Target, the restriction endonuclease subunit S of Mycoplasmopsis cynos: MGNLYQFGKSGGTPLSSNKEFYNGHIPFLSITDISNSDTYIYKTEKNITLKGLKNSSAWIVPKDSISLAMYASIGKVILKNNVSTSQFIFNMVFSDELNLRDFIFYALKRMELLKLWNSLSSSRHNQI

Starting design, an 84-residue minibinder: MSEDQEFIARVILRVAKVKHRIVKRMAEGDFSVEDKRRSIEELEDIIEDLEEIREKFPQYRFFQNLIKELEENIESLEEEIEES

Co-folded model of the target and the binder:
Amino acid sequence: MGNLYQFGKSGGTPLSSNKEFYNGHIPFLSITDISNSDTYIYKTEKNITLKGLKNSSAWIVPKDSISLAMYASIGKVILKNNVSTSQFIFNMVFSDELNLRDFIFYALKRMELLKLWNSLSSSRHNQI
Amino acid sequence: MSEDQEFIARVILRVAKVKHRIVKRMAEGDFSVEDKRRSIEELEDIIEDLEEIREKFPQYRFFQNLIKELEENIESLEEEIEES
């Protein structure tokens, strides 16, 4: 059986003005959670409800996926829980291929460090 | 890092960038037929690179599943162009 989410997609943010979508039991990963973490995320600051999940483009990203913040090279993490994520987070699912996940995670981490190092003389380059 | 590792990481970043751009342009309502065609071309180029990676690393199902996903993205964009 193929894995529908072998390479993931961006998450989705339930309408923030609808209180019925928030403070539920589904972890909701944000850029802030990623920026405050080193490598692994076990918990999220916010949560959404099942109603929030079903009435948005949010989806459940499985444990052991890579979640990548797409703006400003904020960071990347390995998920240690099943979570939903905001639209600013791109998620990659590896299923049981964890050696490949680690291979890719640390390649991305090294490239981001080298890119920051090479661009130290520029304050205006905000695109990758 | 090896040349293969760097190549794979660059291809992955290109995938993430293209898919993010598509989502952003759809949300903003600024996604013309020409923009969709350019996205299809970029996805096709990425798929060529992923097929090379898959041939080198046939033990991993991730790359074949990613190729299938990108082909579905292309089909969806082609349908939108036909309907516009």

The site on the target is largely hydrophobic. It comprises a helical face (L100, F103, I104, A107, L108, M111), strand residues F90 and M92, and loops bearing F7, M70, Q87, F94 and E97. The binder lays helix 1 across it, while Y60 and the start of helix 3 sit by target E97 and L100. All structures and outcomes here are computed, not measured in the lab. Each design is compared with the parent, the best design up to that point, and swaps always refer to binder residues.

V15W/A16I/H20W gives a poorer predicted binder than the starting design. In helix 1, W15 extends its packing from target F7 to G8, F90 and M92, I16 keeps target M70 and F90, and W20 settles on M70, which histidine only grazed. The added contacts bring no benefit, perhaps because three larger side chains crowd this face.

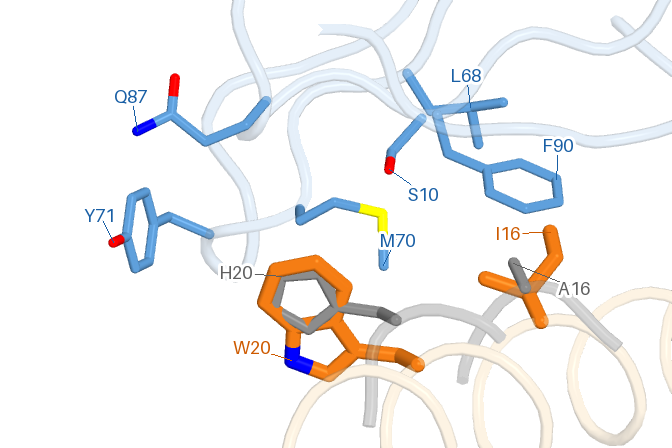
A16I and H20W near target M70, Y71 and F90, with old side chains gray, new ones orange and target residues blue. Only one of the repeated predictions is pictured each time, with dashes for its possible hydrogen bonds; the text follows the consensus of the predictions, so the two can differ.

I12Q/F63L is predicted to destabilize the complex severely, and no reliable pose emerges. In the parent, I12 rests on target F7 and M92, and F63 on target L100. A polar amide probably suits that nonpolar surface badly, although the smaller leucine may also contribute.

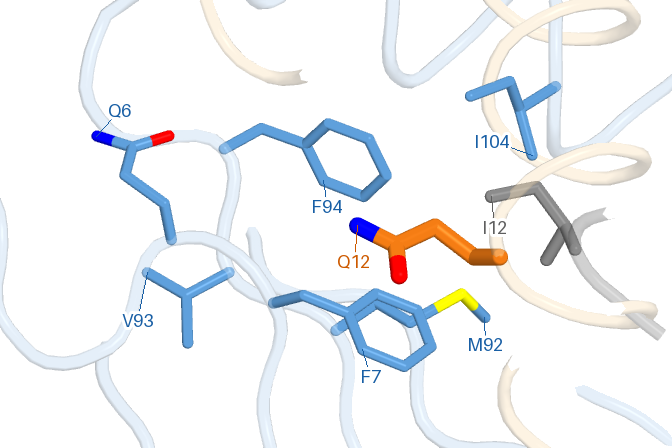
I12Q, overlaid on the parent's pose, near target F7, M92 and I104.

With H20G/E69N, the modelled interface improves, and this design becomes the parent. In helix 3, N69 replaces the glutamate's packing on target F7 with a hydrogen bond to that residue's backbone, a good use of a short, neutral amide. G20 removes a side chain that made only glancing contacts. Binder I12 also gains target L108, while A16 loses target M70. Either swap could account for the gain.

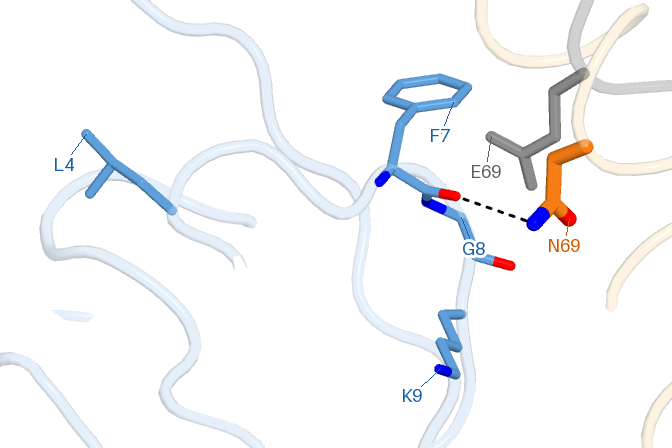
E69N beside target F7, G8 and K9.

A16S/R61L leaves the modelled interaction essentially unchanged and is not kept. S16 touches target F90 as alanine did. L61 gives up salt bridges to target D96 and E97 but retains the backbone hydrogen bond to E97, suggesting that the charge is dispensable.

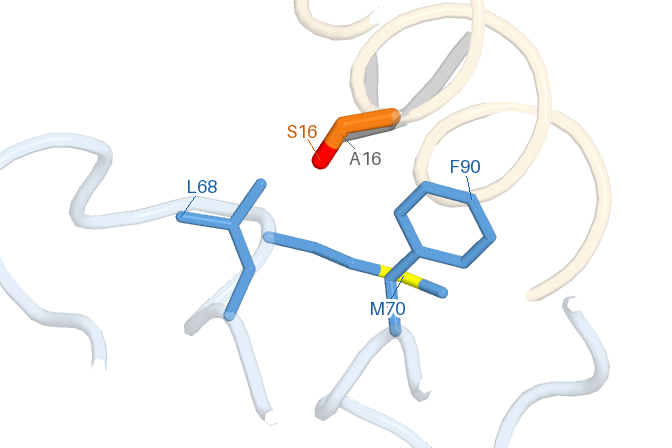
A16S near target L68, M70 and F90.

M1A/R61T is about as likely to bind as the parent, by the model, so the parent stays. A1 loses the methionine's packing on target A107, R110 and M111. T61 keeps the backbone bond to target E97 and trades the salt bridges for another hydrogen bond to it. Neither long side chain appears essential.

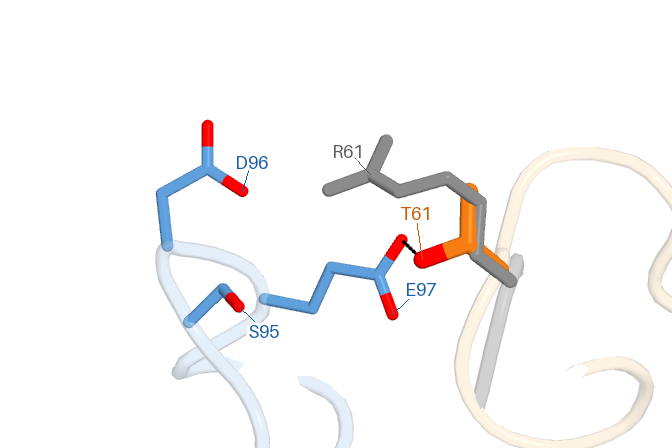
R61T beside target S95, D96 and E97.

The modelled interaction gets weaker with Q5R/Y60R/N65R. R5 still lies on target F103 and A107 but loses the glutamine's hydrogen bonds to the F103 backbone and to R110, whose positive charge may repel it. R60 keeps target L100 but not E97, and binder M1 leaves target A107 and R110. The design falls behind even though R65 makes new contacts with target F7 and the V93 backbone.

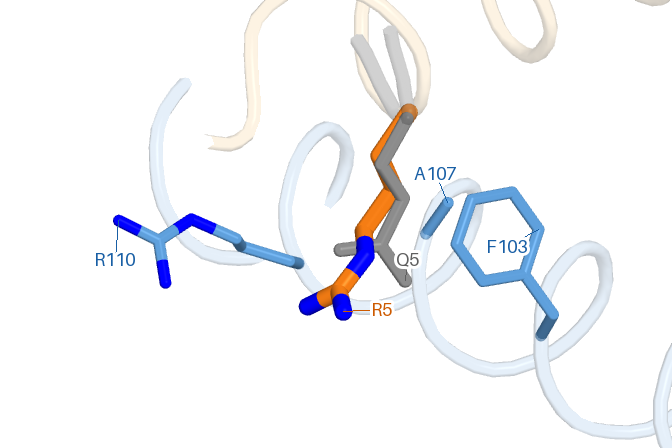
Q5R near target F103, A107 and R110.

Q5N/V23Q is predicted to destabilize the complex. N5, one methylene shorter than glutamine, loses both hydrogen bonds and its packing on target A107, and binder M1 again disengages from target A107 and R110. Farther along helix 1, Q23 bonds to target S10 and the Q87 backbone, where valine made little contact. Those bonds may not offset the losses near the N-terminus.

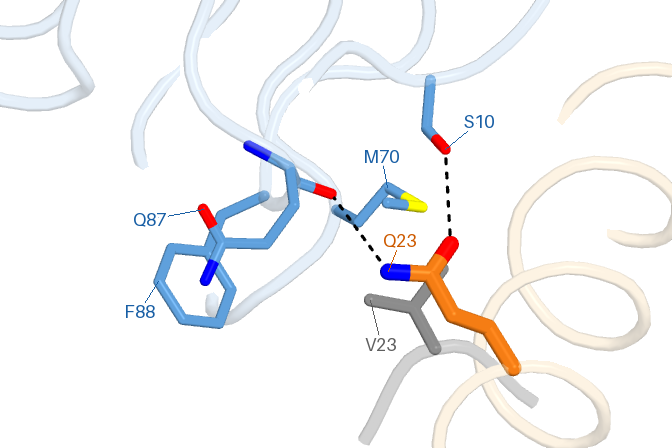
V23Q among target S10, M70, Q87 and F88.

M1R/L13F/Y60M is less likely to bind, by the model. R1 finds no lasting partner, M60 keeps target L100 but loses E97, and F13 meets target L108 and M111 just as leucine did. Since the design with A1 tolerates lost packing at the terminus, the cost may come from the new charge, the bulkier residue 13 or the missing tyrosine.

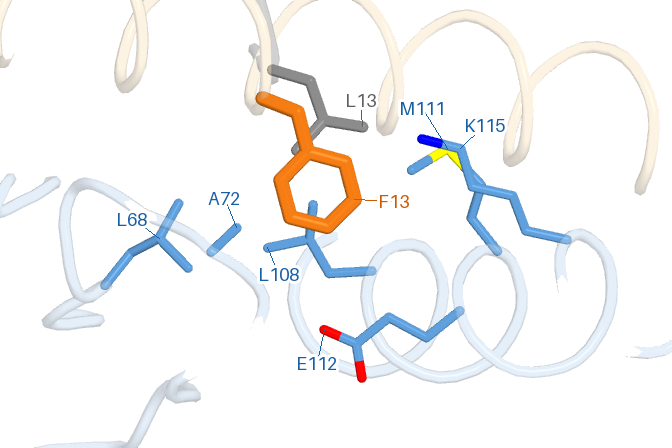
L13F near target L108 and M111.

With A9P/Y60F/N69R, the modelled interface deteriorates sharply. P9 adds target L108 to the alanine's contacts with A107 and M111, but proline lacks the amide hydrogen that a helix needs. Distortion of helix 1 could explain why binder Q5 loses its bond to the target F103 backbone and M1 slips away. R69 also exchanges the bond to the target F7 backbone for contact with K9, a like charge, while F60 keeps the tyrosine's partners.

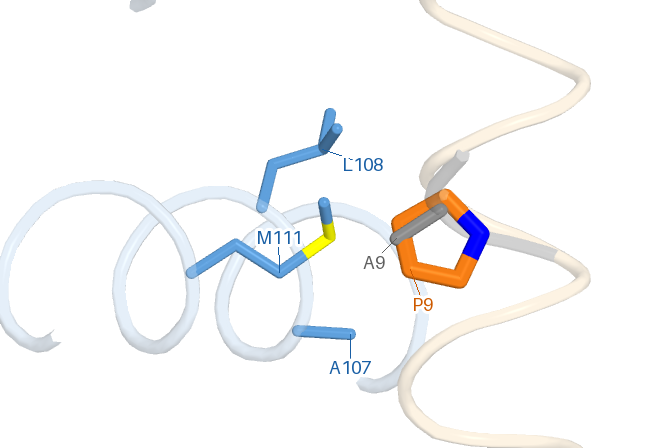
A9P against target A107, L108 and M111.

K24R/Y60F/F62W yields a poorer predicted binder. The parent's F62 sits among target M92, F94, L100 and I104. W62 keeps these and adds target F7 and a bond to the V93 backbone, but the pose shifts, possibly to fit the larger ring. Binder I8 loses target I104, I12 trades L108 for I104, and F60 loses E97. Residue 24 remains marginal.

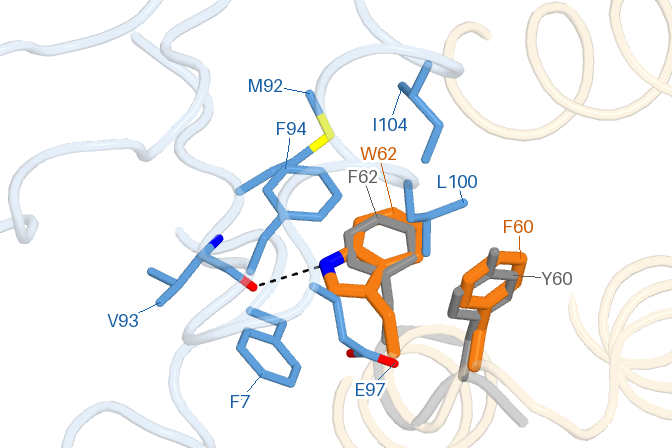
F62W and Y60F near target F94, E97, L100 and I104.

Q59M/L66D is far less likely to bind, by the model, and has no dependable pose. In the parent, Q59 only brushes target E97 and L66 only brushes target F90, so lost contacts do not explain the result. Aspartate may be costly beside an aromatic surface, or it may disturb helix 3.

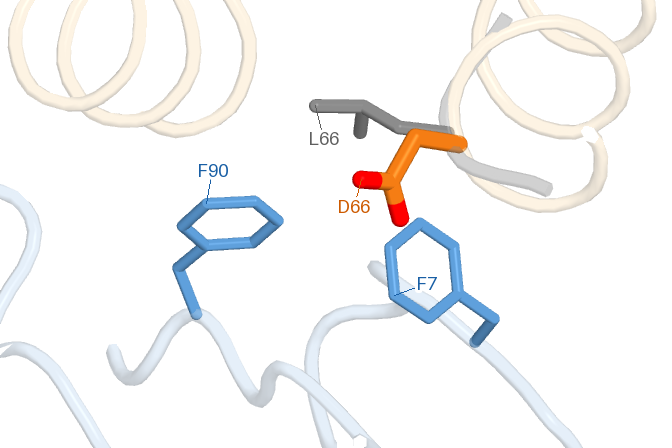
L66D, overlaid on the parent's pose, near target F7 and F90.

R10W/F62N makes the modelled interaction much weaker, and the binder cannot be placed with confidence. The parent's R10 lies against target M111, whereas F62 engages four hydrophobic target residues. Replacing that ring with a small polar group is the likelier cause, though the swaps are not separated.

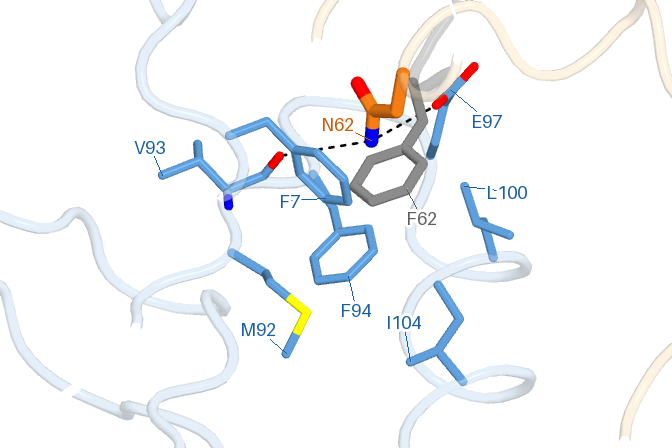
F62N near target M92, F94, L100 and I104.

R61T/N65H is predicted to leave the stability of the complex about the same and is not carried forward. T61 again forms side-chain and backbone hydrogen bonds to target E97 in place of the salt bridges. H65, like the asparagine before it, has no consistent contact with the target.

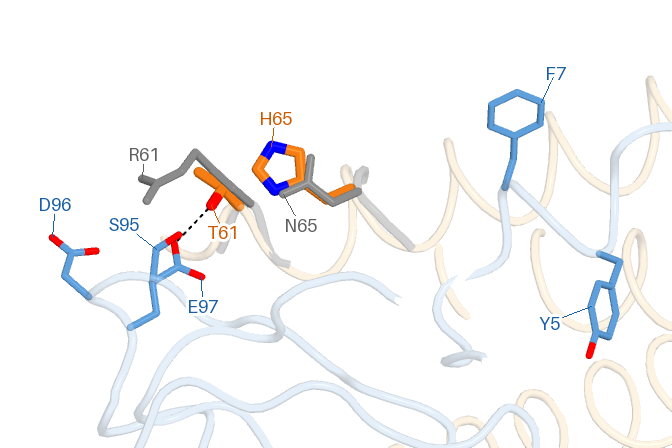
R61T and N65H with target F7, D96 and E97.

V15I/A27E/N65H is a better predicted binder and becomes the parent. Unlike alanine, E27 reaches the target, hydrogen bonding to Q87 and packing on Q87 and F88. I15 retains target F90, and H65 now rests on target F7. Binder K19 and L66 gain target M70 and F90, respectively. The longer footprint of helix 1 is a plausible source of the gain, but no swap is tested alone.

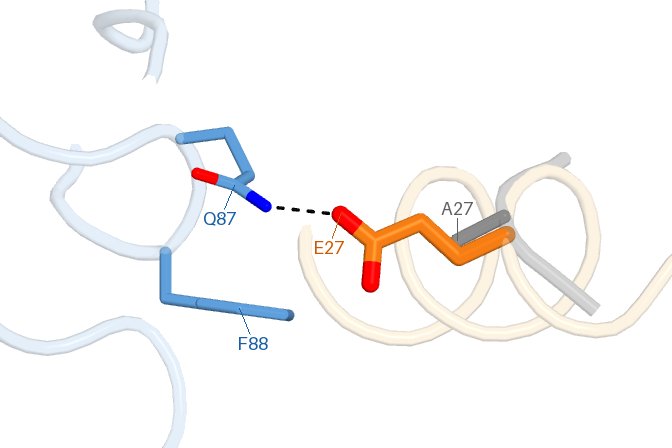
A27E beside target Q87 and F88.

I12M/I15L/Y60F is predicted to destabilize the complex strongly. Of the isoleucine's three target partners, M92, I104 and L108, M12 keeps only M92. L15 and F60 preserve their contacts, but despite some new packing elsewhere, binder F62 loses target I104, K19 loses M70 and V23 loses F88. Methionine is still nonpolar, so the branched shape of I12 may matter as well.

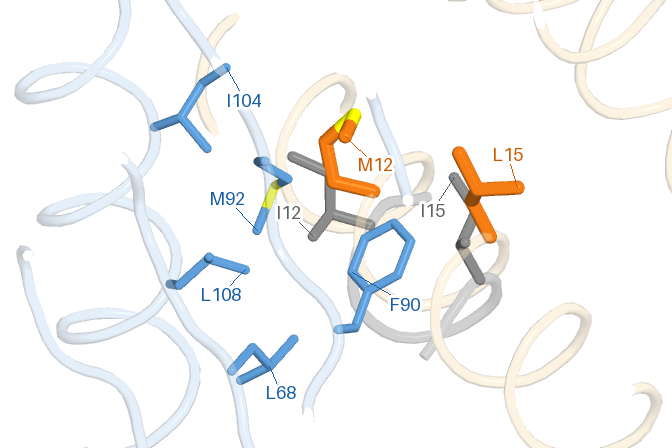
I12M and I15L near target F90, M92, I104 and L108.

Q5E/E55D leaves the modelled interface about as good as before, and the parent stands. E5 loses the bond to the target F103 backbone but packs on both F103 and A107, suggesting that the bond itself is not essential. Residue 55, in helix 2, stays clear of the target. Binder H65 loses target F7, and E6 replaces L13 against target M111.

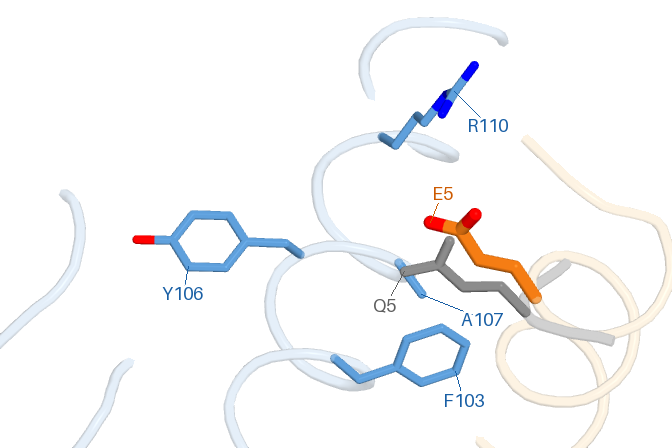
Q5E near target F103, A107 and R110.

V23T/E82A is an equally good predicted binder, within a small margin, and is not adopted. T23, similar in shape to valine, holds target Q87 and F88 while losing M70. Residue 82 has no stable target contact in either form.

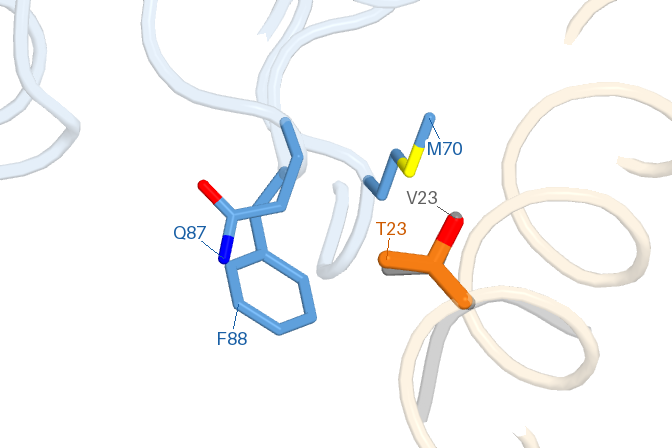
V23T near target M70, Q87 and F88.

I12Q/L13G/E72A causes the modelled interface to deteriorate drastically, leaving no credible pose. The swaps remove the side chains that covered target M92, I104, L108 and M111, along with the contact of binder E72 with target Y5. Glycine also disfavors helices. Both designs containing Q12 lose their pose, consistent with a need for nonpolar packing there.

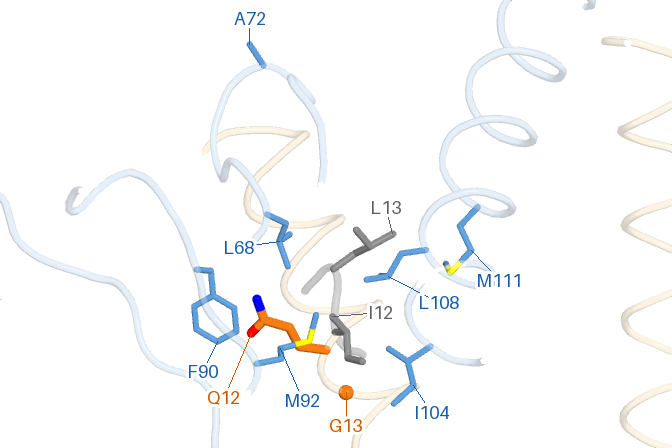
I12Q and L13G, overlaid on the parent's pose, near target M92, I104, L108 and M111.

The best design overall carries V15I/H20G/A27E/N65H/E69N. It is a far better predicted binder than the start, and its interface is modelled with confidence.

Final sequence: MSEDQEFIARVILRIAKVKGRIVKRMEEGDFSVEDKRRSIEELEDIIEDLEEIREKFPQYRFFQHLIKNLEENIESLEEEIEES

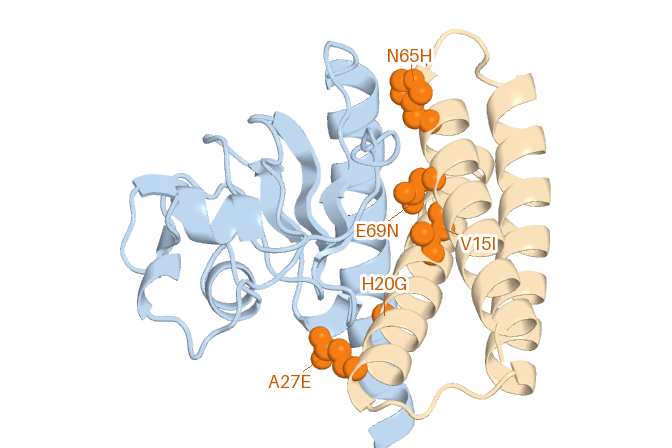
The final complex, with the target pale blue, the binder pale orange and side chains that differ from the start as orange spheres.

For this target, the predictions favor a closely fitted hydrophobic core: binder I12 against target M92, I104 and L108, L13 against L108 and M111, and F62 among M92, F94, L100 and I104. Supporting positions favor alanine at 9, a medium aliphatic residue at 15, tyrosine at 60, and the nonpolar F63 and L66. Position 5 accepts glutamine or glutamate, while designs with asparagine or arginine there fare worse. The two gains come with G20 plus N69, near the target's F7 loop, and with I15 and H65 plus E27, which reaches target Q87 and F88. Position 61 tolerates different side chains as long as its backbone meets target E97.

The predictions disfavor polar groups at binder positions 12, 62 and 66, proline at 9, glycine at 13, and larger rings at 13, 15, 20 or 62. These preferences are inferred from combined swaps, but several designs show that extra contacts alone do not make a better predicted binder.